Designing a small binder for a viral phosphoribosyl-ATP pyrophosphohydrolase

The site on this target, a phosphoribosyl-ATP pyrophosphohydrolase from Caudoviricetes, poses a problem of mixed chemistry. Its helices present nonpolar side chains close to acidic ones, with exposed backbone near the start of the chain. A binder has to cover the greasy surface while compensating any polar group it takes away from water. All structures and binding effects described here are computed, and none is measured.

The target sequence: MDKTISAWFTQSTPNPTSQNRSTQIGCHFEEVAEMVESLTGTSHLASLRLKEAREALHNLAELCKTDPGAVVVMDKDRLDFADSLCDQVVTAIGSGVFYKIDMLGAVNEVNDSNWSKFVDGKPVRDPNTQKITKGPHYFKADLTPFV

The starting binder, 74 residues long: SLILEILSQFNRVLELILGVPPSEQARRMERRLRARQRGEDDDDDDSAADFFSNKFLKHFGDQVTPEMIREAAQ

In silico complex, binder last:
């Protein structure tokens, strides 16, 4: 298994800066905000809490992505941070399975889409923007078969 | 069972994330389960795979058996 999710990030950003770390955490918060947006509250209170959470996470995500080094993991907190990330993976799989989603198929499709951005297994960056360009064989992930 | 399905999908997704084979995941989880059942703290290795095993058992450990661990890795 050469094309893992971790290998993709290592290949795209082998020496992450503090800006890269803060931006990645912000991207993660934005994904959580998007997940919150997919939920429907069954009461007025639940709907209000969903709206508040989505907005708070989105605003924090934007701060992390635009303010260089807006967030940091202190050395003393590294274990708690890793512990929380592992819990998030476990509960994400559990949440998907409880809704009868083929999470293995879905995550595999997302991973294949991300790797399809590369050319010959390597990132290609626009020299002006430093963003990874989409190679000629890029395809957008389609999760429809897995839900 | 539902827990066996979650564990099976979790093992394969974790392989996709880290490249750790399901057989190695099963060995780590079975070691952690035995320590949990004896009330011991198993902190021999702090690798990412050990963290994931510990977290899975935090959520589902009362419903997981060694047989399920081995079956999910096949």
């Amino acid at each position: 298994m050469d094309k893992t999710i971790s290998a993709w990030f290592t290949q795209s950003t082998p020496n992450p800066t503090s800006q890269n770390r803060s931006t990645q955490i912000g991207c993660h918060f934005e994904e959580v905000a998007e997940m919150v947006e997919s939920l429907t509250g069954t009461s007025h209170l639940a709907s209000l809490r969903l709206k508040e959470a989505r907005e708070a996470l989105h605003n924090l995500a934007e701060l992390c992505k635009t303010d260089p080094g807006a967030v940091v993991v202190m050395d003393k907190d590294r274990l708690d941070f890793a512990d929380s990330l592992c819990d998030q993976v476990v509960t994400a799989i559990g949440s998907g399975v409880f809704y009868k989603i083929d999470m293995l198929g879905a995550v595999n499709e997302v991973n294949d889409s991300n790797w399809s951005k590369f050319v010959d297994g390597k990132p290609v960056r626009d020299p002006n923007t430093q963003k990874i360009t989409k190679g000629p064989h890029y395809f957008k992930a389609d999760l429809t078969p897995f839900v | 069972s539902l827990i066996l399905e979650i564990l099976s999908q979790f093992n394969r997704v974790l392989e996709l994330i880290l490249g750790v084979p399901p057989s190695e995941q099963a060995r780590r989880m079975e070691r952690r389960l035995r320590a949990r059942q004896r009330g011991e703290d198993d902190d021999d290795d702090d690798s990412a795979a050990d963290f994931f095993s510990n977290k899975f058992l935090k959520h589902f450990g009362d419903q997981v058996t060694p047989e399920m661990i081995r079956e999910a890795a096949q």

The binder meets the target with its first and third helices. Each step changes the parent, meaning the best design so far, and is judged against it. Changes always refer to binder residues.

Does K55R compromise predicted binding relative to the parent? No, it is an improvement. In the binder's third helix, K55 lies against the target's D83, C86 and D87 and forms salt bridges to both aspartates. Arginine keeps these contacts. Nearby, the binder's F56 gains contact with the target's V90, while its F51 loses the target's C86. Arginine's broad, flat charged group may span the two acids better than lysine's compact one, though the contacts do not establish this. K55R is carried forward.

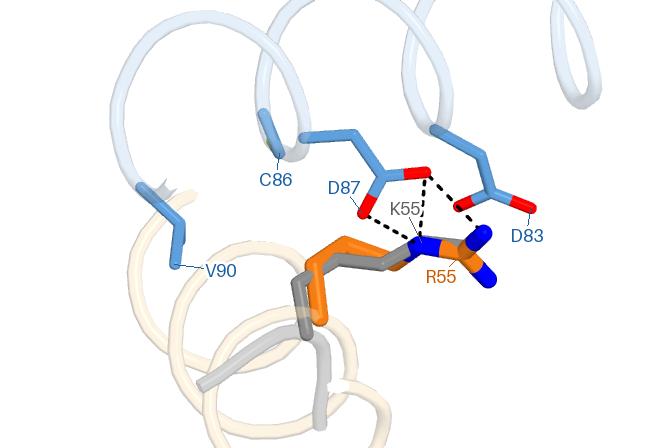
K55R beside the target's D83, C86, D87 and V90, with the old side chain in gray, the new one in orange and target residues in blue. Only one of the repeated predictions is pictured each time, with dashes for its possible hydrogen bonds; a bond that most other predictions lack is treated as absent in the text.

Is V13M + L16Y deleterious to modelled binding? Yes, severely, and the binder no longer has a reliable placement on the target. Both positions are in the first helix. In the parent, V13 sits against the target's I93, L104 and V107, while L16 touches the target's M1, L104, V107 and N108 and makes a backbone hydrogen bond with its I5. A longer methionine and a bulky tyrosine may overfill this nonpolar patch, but either could be responsible. The parent stays.

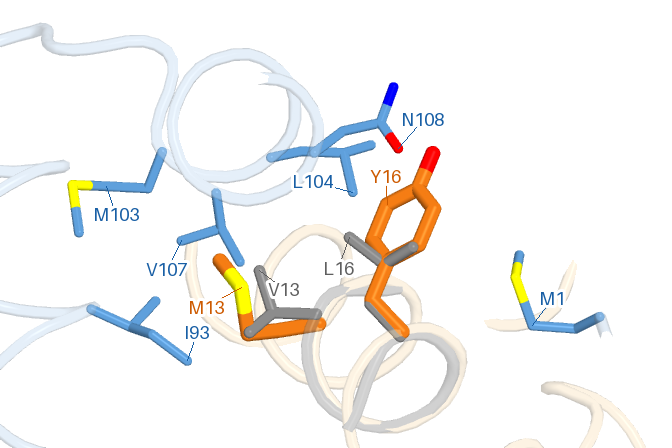
V13M + L16Y with the target's M1, I93, M103, L104, V107 and N108.

Is L2T + I6D + K58N an upgrade in predicted binding? No, it is a large downgrade, and the model cannot settle on a bound arrangement. Early in the parent's first helix, L2 covers the target's F98, and I6 covers its G94, V97 and F98. In the third helix, K58 pairs with the target's D87. The changes shrink one nonpolar contact, put a charge on another and remove a salt bridge. Burying aspartate is plausibly costly, but its share cannot be separated. None is kept.

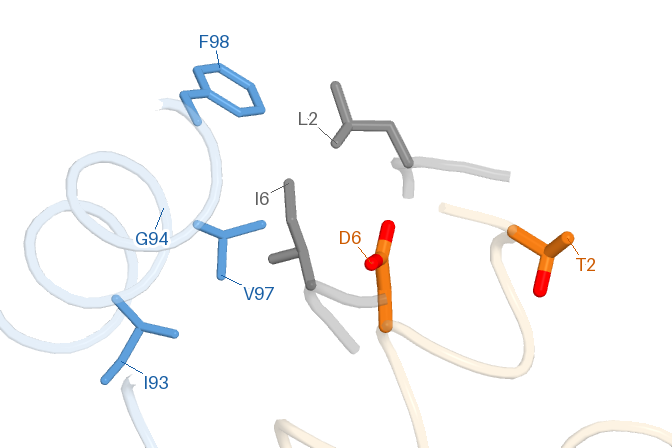
L2T + I6D with the target's I93, G94, V97 and F98.

Is modelled binding worse or better with Q9L + I17V + G19L? Much worse, with too uncertain a complex to read new contacts from. In the first helix, Q9 hydrogen bonds to the backbone of the target's M103 and L104, which a leucine side chain cannot do. I17 uses its own backbone to bond with the target's S6, and G19, in the following loop, just grazes the target's T4. Losing the glutamine's bonds could explain the result, as could distorting the end of the helix. The parent is retained.

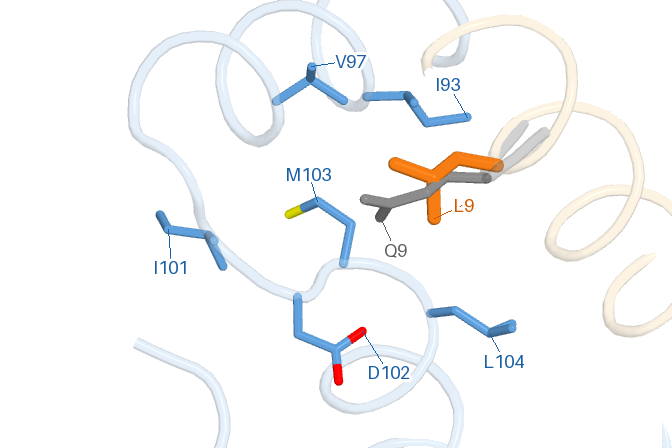
Q9L with the target's I93, V97, I101, D102, M103 and L104.

Does N11F + V13I + F51L bring a gain in predicted affinity? Yes, it improves. In the first helix, I13 keeps valine's contacts with the target's I93, L104 and V107 and also reaches its M103. Position 11 has no consistent target contact before or after. In the third helix, L51 rests on the target's C86, where F51 had touched its L79. The binder's L2 also picks up the target's V97. Isoleucine's extra carbon may fill the patch more snugly, but the credit belongs to the set, and all three changes pass into the parent.

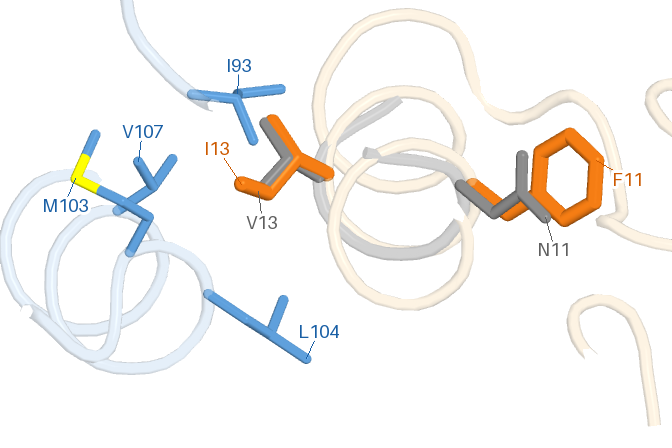
N11F + V13I with the target's I93, M103, L104 and V107.

Does R12S compromise computed binding? No, it roughly matches the parent. R12, in the first helix, leans on the target's L104 without forming a salt bridge, and the much shorter serine still touches that leucine. Neither length nor positive charge seems to be required here. With no gain, the parent keeps R12.

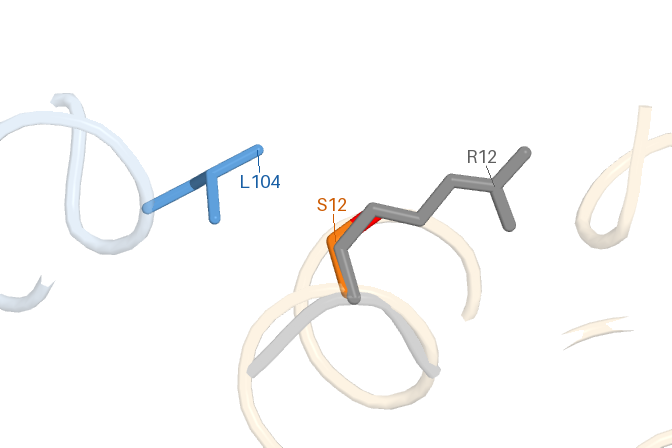
R12S beside the target's L104.

Is I6A + H59F + V64P deleterious to predicted binding? Yes, strongly. Alanine at position 6 gives up isoleucine's contact with the target's V97. In the third helix, H59 touches the target's V90, and phenylalanine extends that contact to D87 and T91. Loop position 64 stays clear of the target. Elsewhere, the binder's F10 loses the target's I93, F56 loses the target's V90, and R55 loses its salt bridge to the target's D83. A gap at position 6, a nonpolar ring beside an acid or a stiffened loop could each unsettle the fit. The set is dropped.

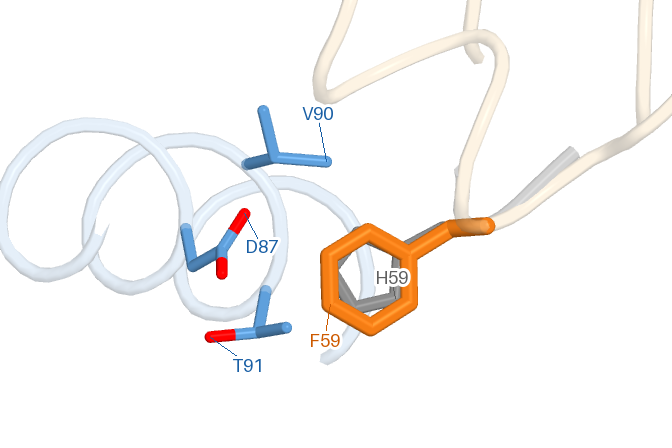
H59F with the target's D87, V90 and T91.

Is I6L + T65S an upgrade in modelled binding? Yes, it is. In this parent, I6 touches only the target's V97, whereas leucine spreads across I93, G94 and V97. Loop position 65 has no lasting target contact as either residue. The binder's L2 loses the target's V97, and its F10 loses the target's I93. Leucine branches farther from the backbone and may settle better into the hollow over the target's glycine, although T65S is not tested separately. Both changes join the parent.

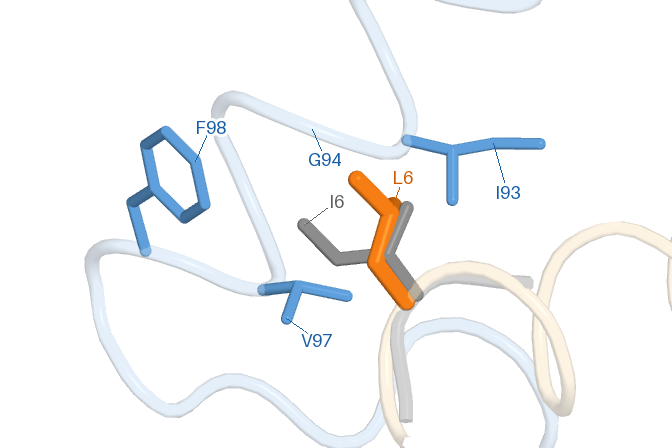
I6L with the target's I93, G94, V97 and F98.

Is predicted binding worse or better with F60Y? Neither; it is about the same. F60, in the third helix, only brushes the target's V90 and F98. Tyrosine brushes these and G94 as well, but its hydroxyl gains no hydrogen bond to the target. Such glancing contact probably contributes little, and F60 remains.

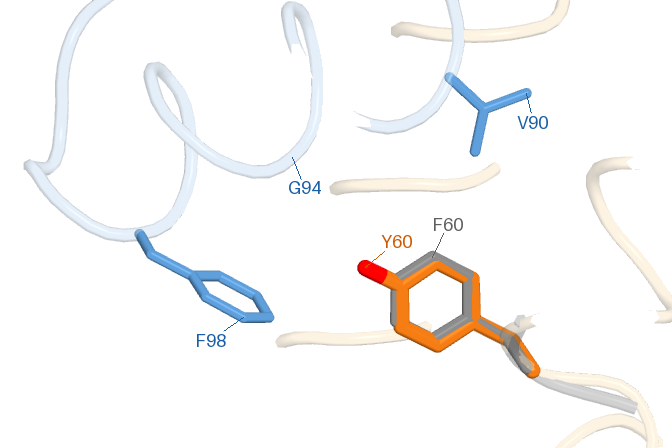
F60Y with the target's V90, G94 and F98.

Is P66F a gain-of-affinity substitution in the model? No, predicted affinity is essentially unchanged. Position 66 belongs to the binder's fourth helix, and neither residue there holds any contact with the target. A large nonpolar ring presumably offers nothing without a surface to cover. The parent keeps its proline.

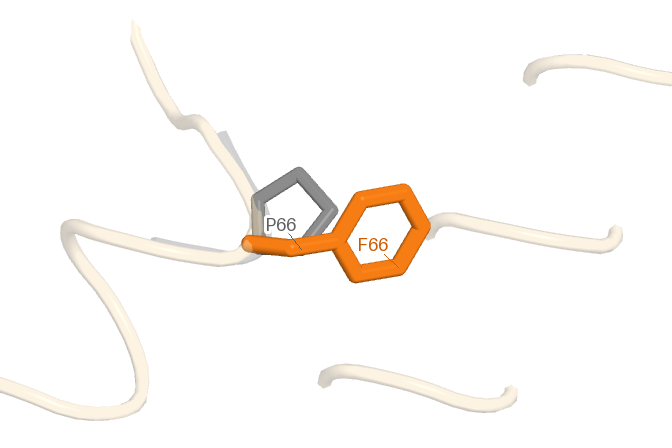
P66F, with no target residue near enough to be drawn.

Does F52E compromise predicted binding? Yes, it does. F52, in the third helix, lies on the target's C86 and V89. Glutamate reaches the same residues, but brings a negative charge to a nonpolar spot close to the target's aspartates. The likely cost is less hydrophobic burial and a charge with no partner, so touching the same residues need not mean suiting them. F52 stays.

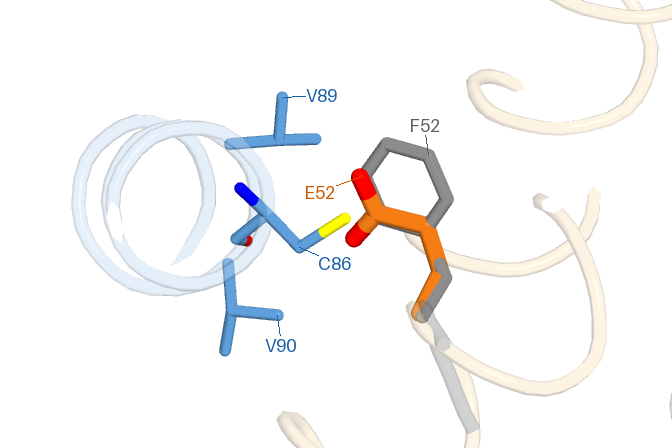
F52E with the target's C86, V89 and V90.

Is R34A deleterious to computed binding? No, it is about neutral. Position 34 is in the second helix and makes no persistent target contact as arginine or alanine. That fits the lack of effect from removing a long, charged side chain. The change is not adopted.

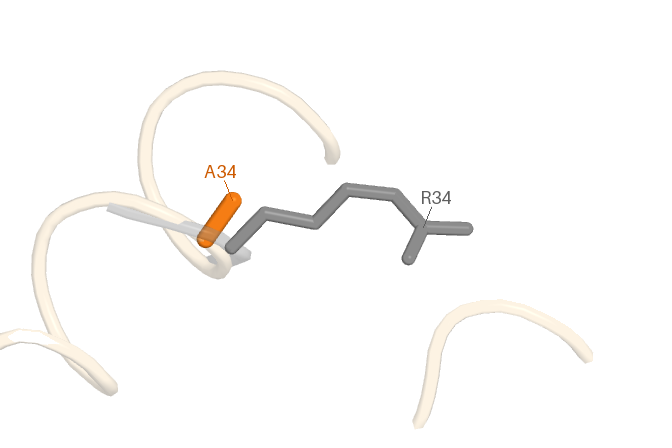
R34A, with no target residue within drawing range.

Is L6A + F52W an upgrade in predicted binding? No, it is a steep downgrade. Alanine keeps the target's V97 but loses leucine's contacts with I93 and G94. Tryptophan lies on the target's C86 and V89, as phenylalanine does. The binder's E5, Q9 and F10 gain contacts with the target's V97, L104 and I93 respectively, which evidently does not compensate. Both designs with alanine at position 6 fare badly, suggesting that it leaves a gap, but neither isolates it, and tryptophan may also be too large. The parent stands.

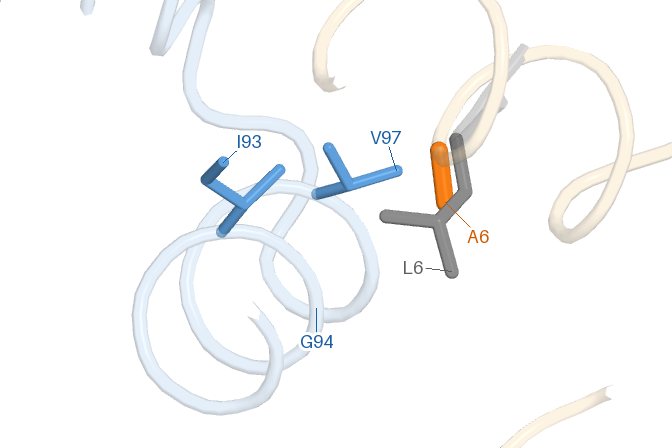
L6A with the target's I93, G94 and V97.

Is modelled binding worse or better with L16R + I17N + F60I? Far worse. Arginine gains a hydrogen bond to the target's N108 and a salt bridge to its D112, but gives up leucine's packing on M1, V107 and N108 and the backbone bond with I5. N17 touches and bonds to the target's I5, while I17's backbone bonds to the target's S6 disappear. I60 loses even the light contact of F60, and the binder's R55 no longer packs against the target's D83. Exposed polar contacts seem a poor trade for nonpolar packing and paired backbones. Nothing is carried forward.

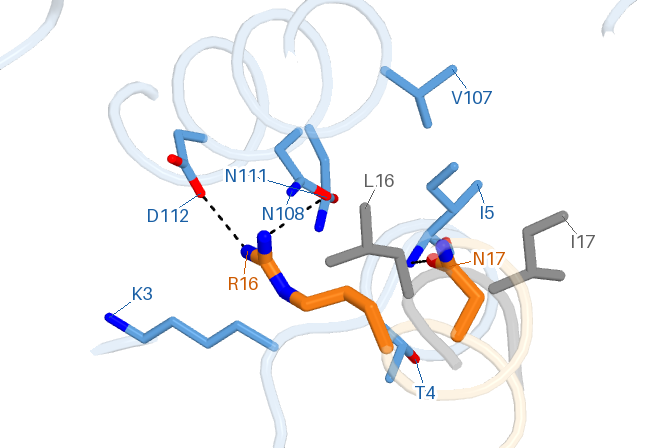
L16R + I17N with the target's K3, T4, I5, V107, N108, N111 and D112.

Does F10L + L16W bring a gain in computed affinity? No, it reduces it sharply. In the first helix, L10 touches the target's V90, as F10 does. W16 keeps the target's M1, N108 and the backbone bond with I5, and adds contact with K3 and a hydrogen bond to N108, but loses V107. The binder's F56 and H59 both leave the target's V90, with H59 now against the target's D87. Tryptophan may be too bulky to sit where leucine does, though the smaller residue at position 10 could also matter. The parent is unchanged.

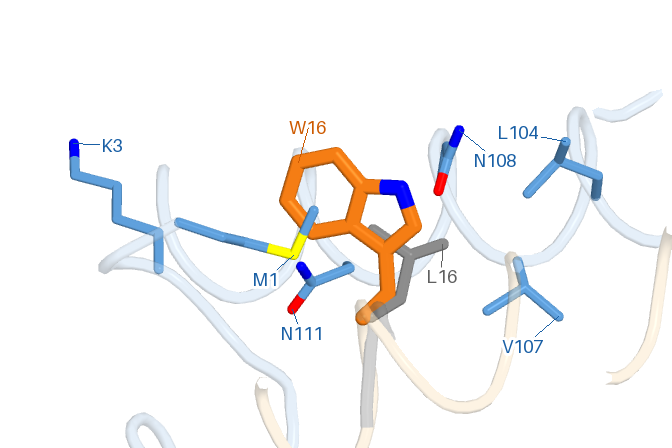
L16W with the target's M1, K3, L104, V107, N108 and N111.

Does I13D + R55K compromise predicted binding? Yes, heavily. Aspartate remains against the target's I93 and V107 but loses M103 and L104, leaving a charge among nonpolar side chains. Lysine keeps arginine's contacts, including the salt bridges to the target's D83 and D87, while the binder's F56 loses the target's V90. R55K undoes the earlier gain and probably contributes, but burying aspartate is plausibly the larger cost. Both are discarded.

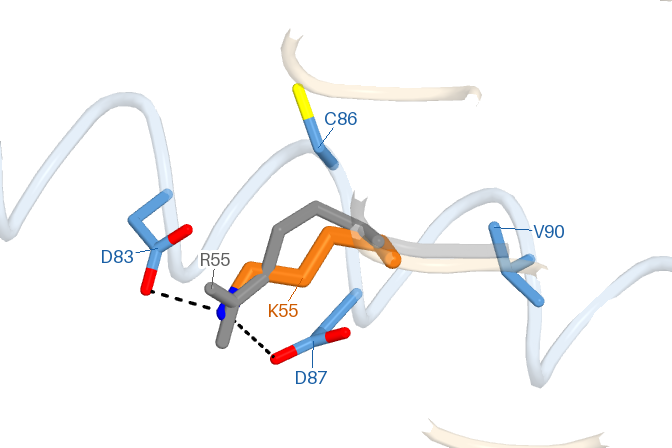
R55K with the target's D83, C86, D87 and V90.

Is F52Y deleterious to modelled binding? No, it is roughly neutral. Tyrosine covers the target's C86 and V89 just as phenylalanine does. Set beside the loss with glutamate, this suggests that an uncharged ring suits the spot and that an added hydroxyl is tolerated. The parent keeps F52.

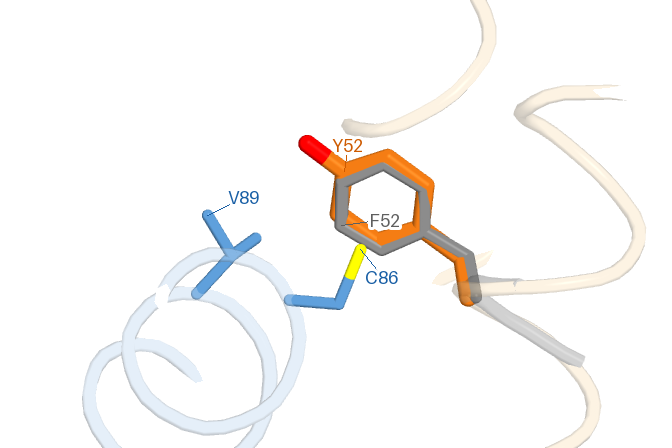
F52Y with the target's C86 and V89.

The best design overall carries I6L + N11F + V13I + F51L + K55R + T65S. It is predicted to bind far better than the starting binder, and its interface is modelled with confidence.

The final sequence: SLILELLSQFFRILELILGVPPSEQARRMERRLRARQRGEDDDDDDSAADLFSNRFLKHFGDQVSPEMIREAAQ

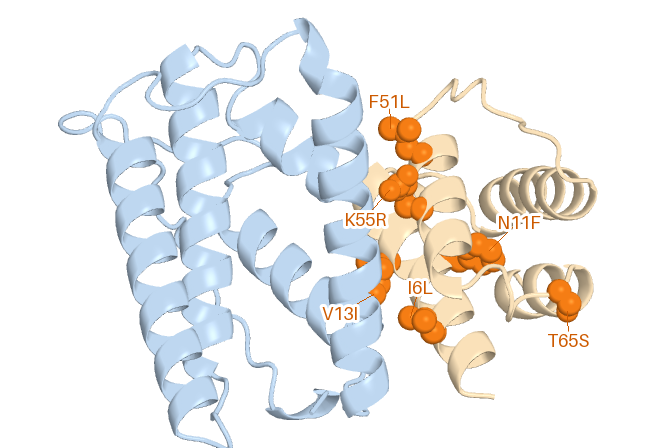
The whole final complex, with the target in pale blue, the binder in pale orange and side chains that differ from the start as orange spheres.

Along the binder's first helix, the predictions favor medium-sized nonpolar side chains: L6 over the target's I93, G94 and V97, I13 among its I93, M103, L104 and V107, and L16 against its M1, V107 and N108. The binder's L2 and F10 extend this strip onto the target's F98 and V90. The favored designs also keep hydrogen bonds from Q9 to the backbone of the target's M103 and L104, and from the binder's backbone at 16 and 17 to the target's I5 and S6.

Along the third helix, the predictions favor arginine over lysine at 55, facing the target's D83 and D87, and phenylalanine or tyrosine at 52, on its C86 and V89. In the best design, the binder's K58 and H59 also engage the target's D87, L51 covers the target's C86, and F56 covers the target's V90. Binder positions 12, 34, 60 and 66 tolerate the single changes tried, with no predicted gain.

The predictions argue against glutamate at binder position 52. Less directly, since the evidence comes from combined changes, they disfavor aspartate at 6 or 13, alanine at 6, bulky or charged residues at 16, and giving up the hydrogen bonds at 9 and 17.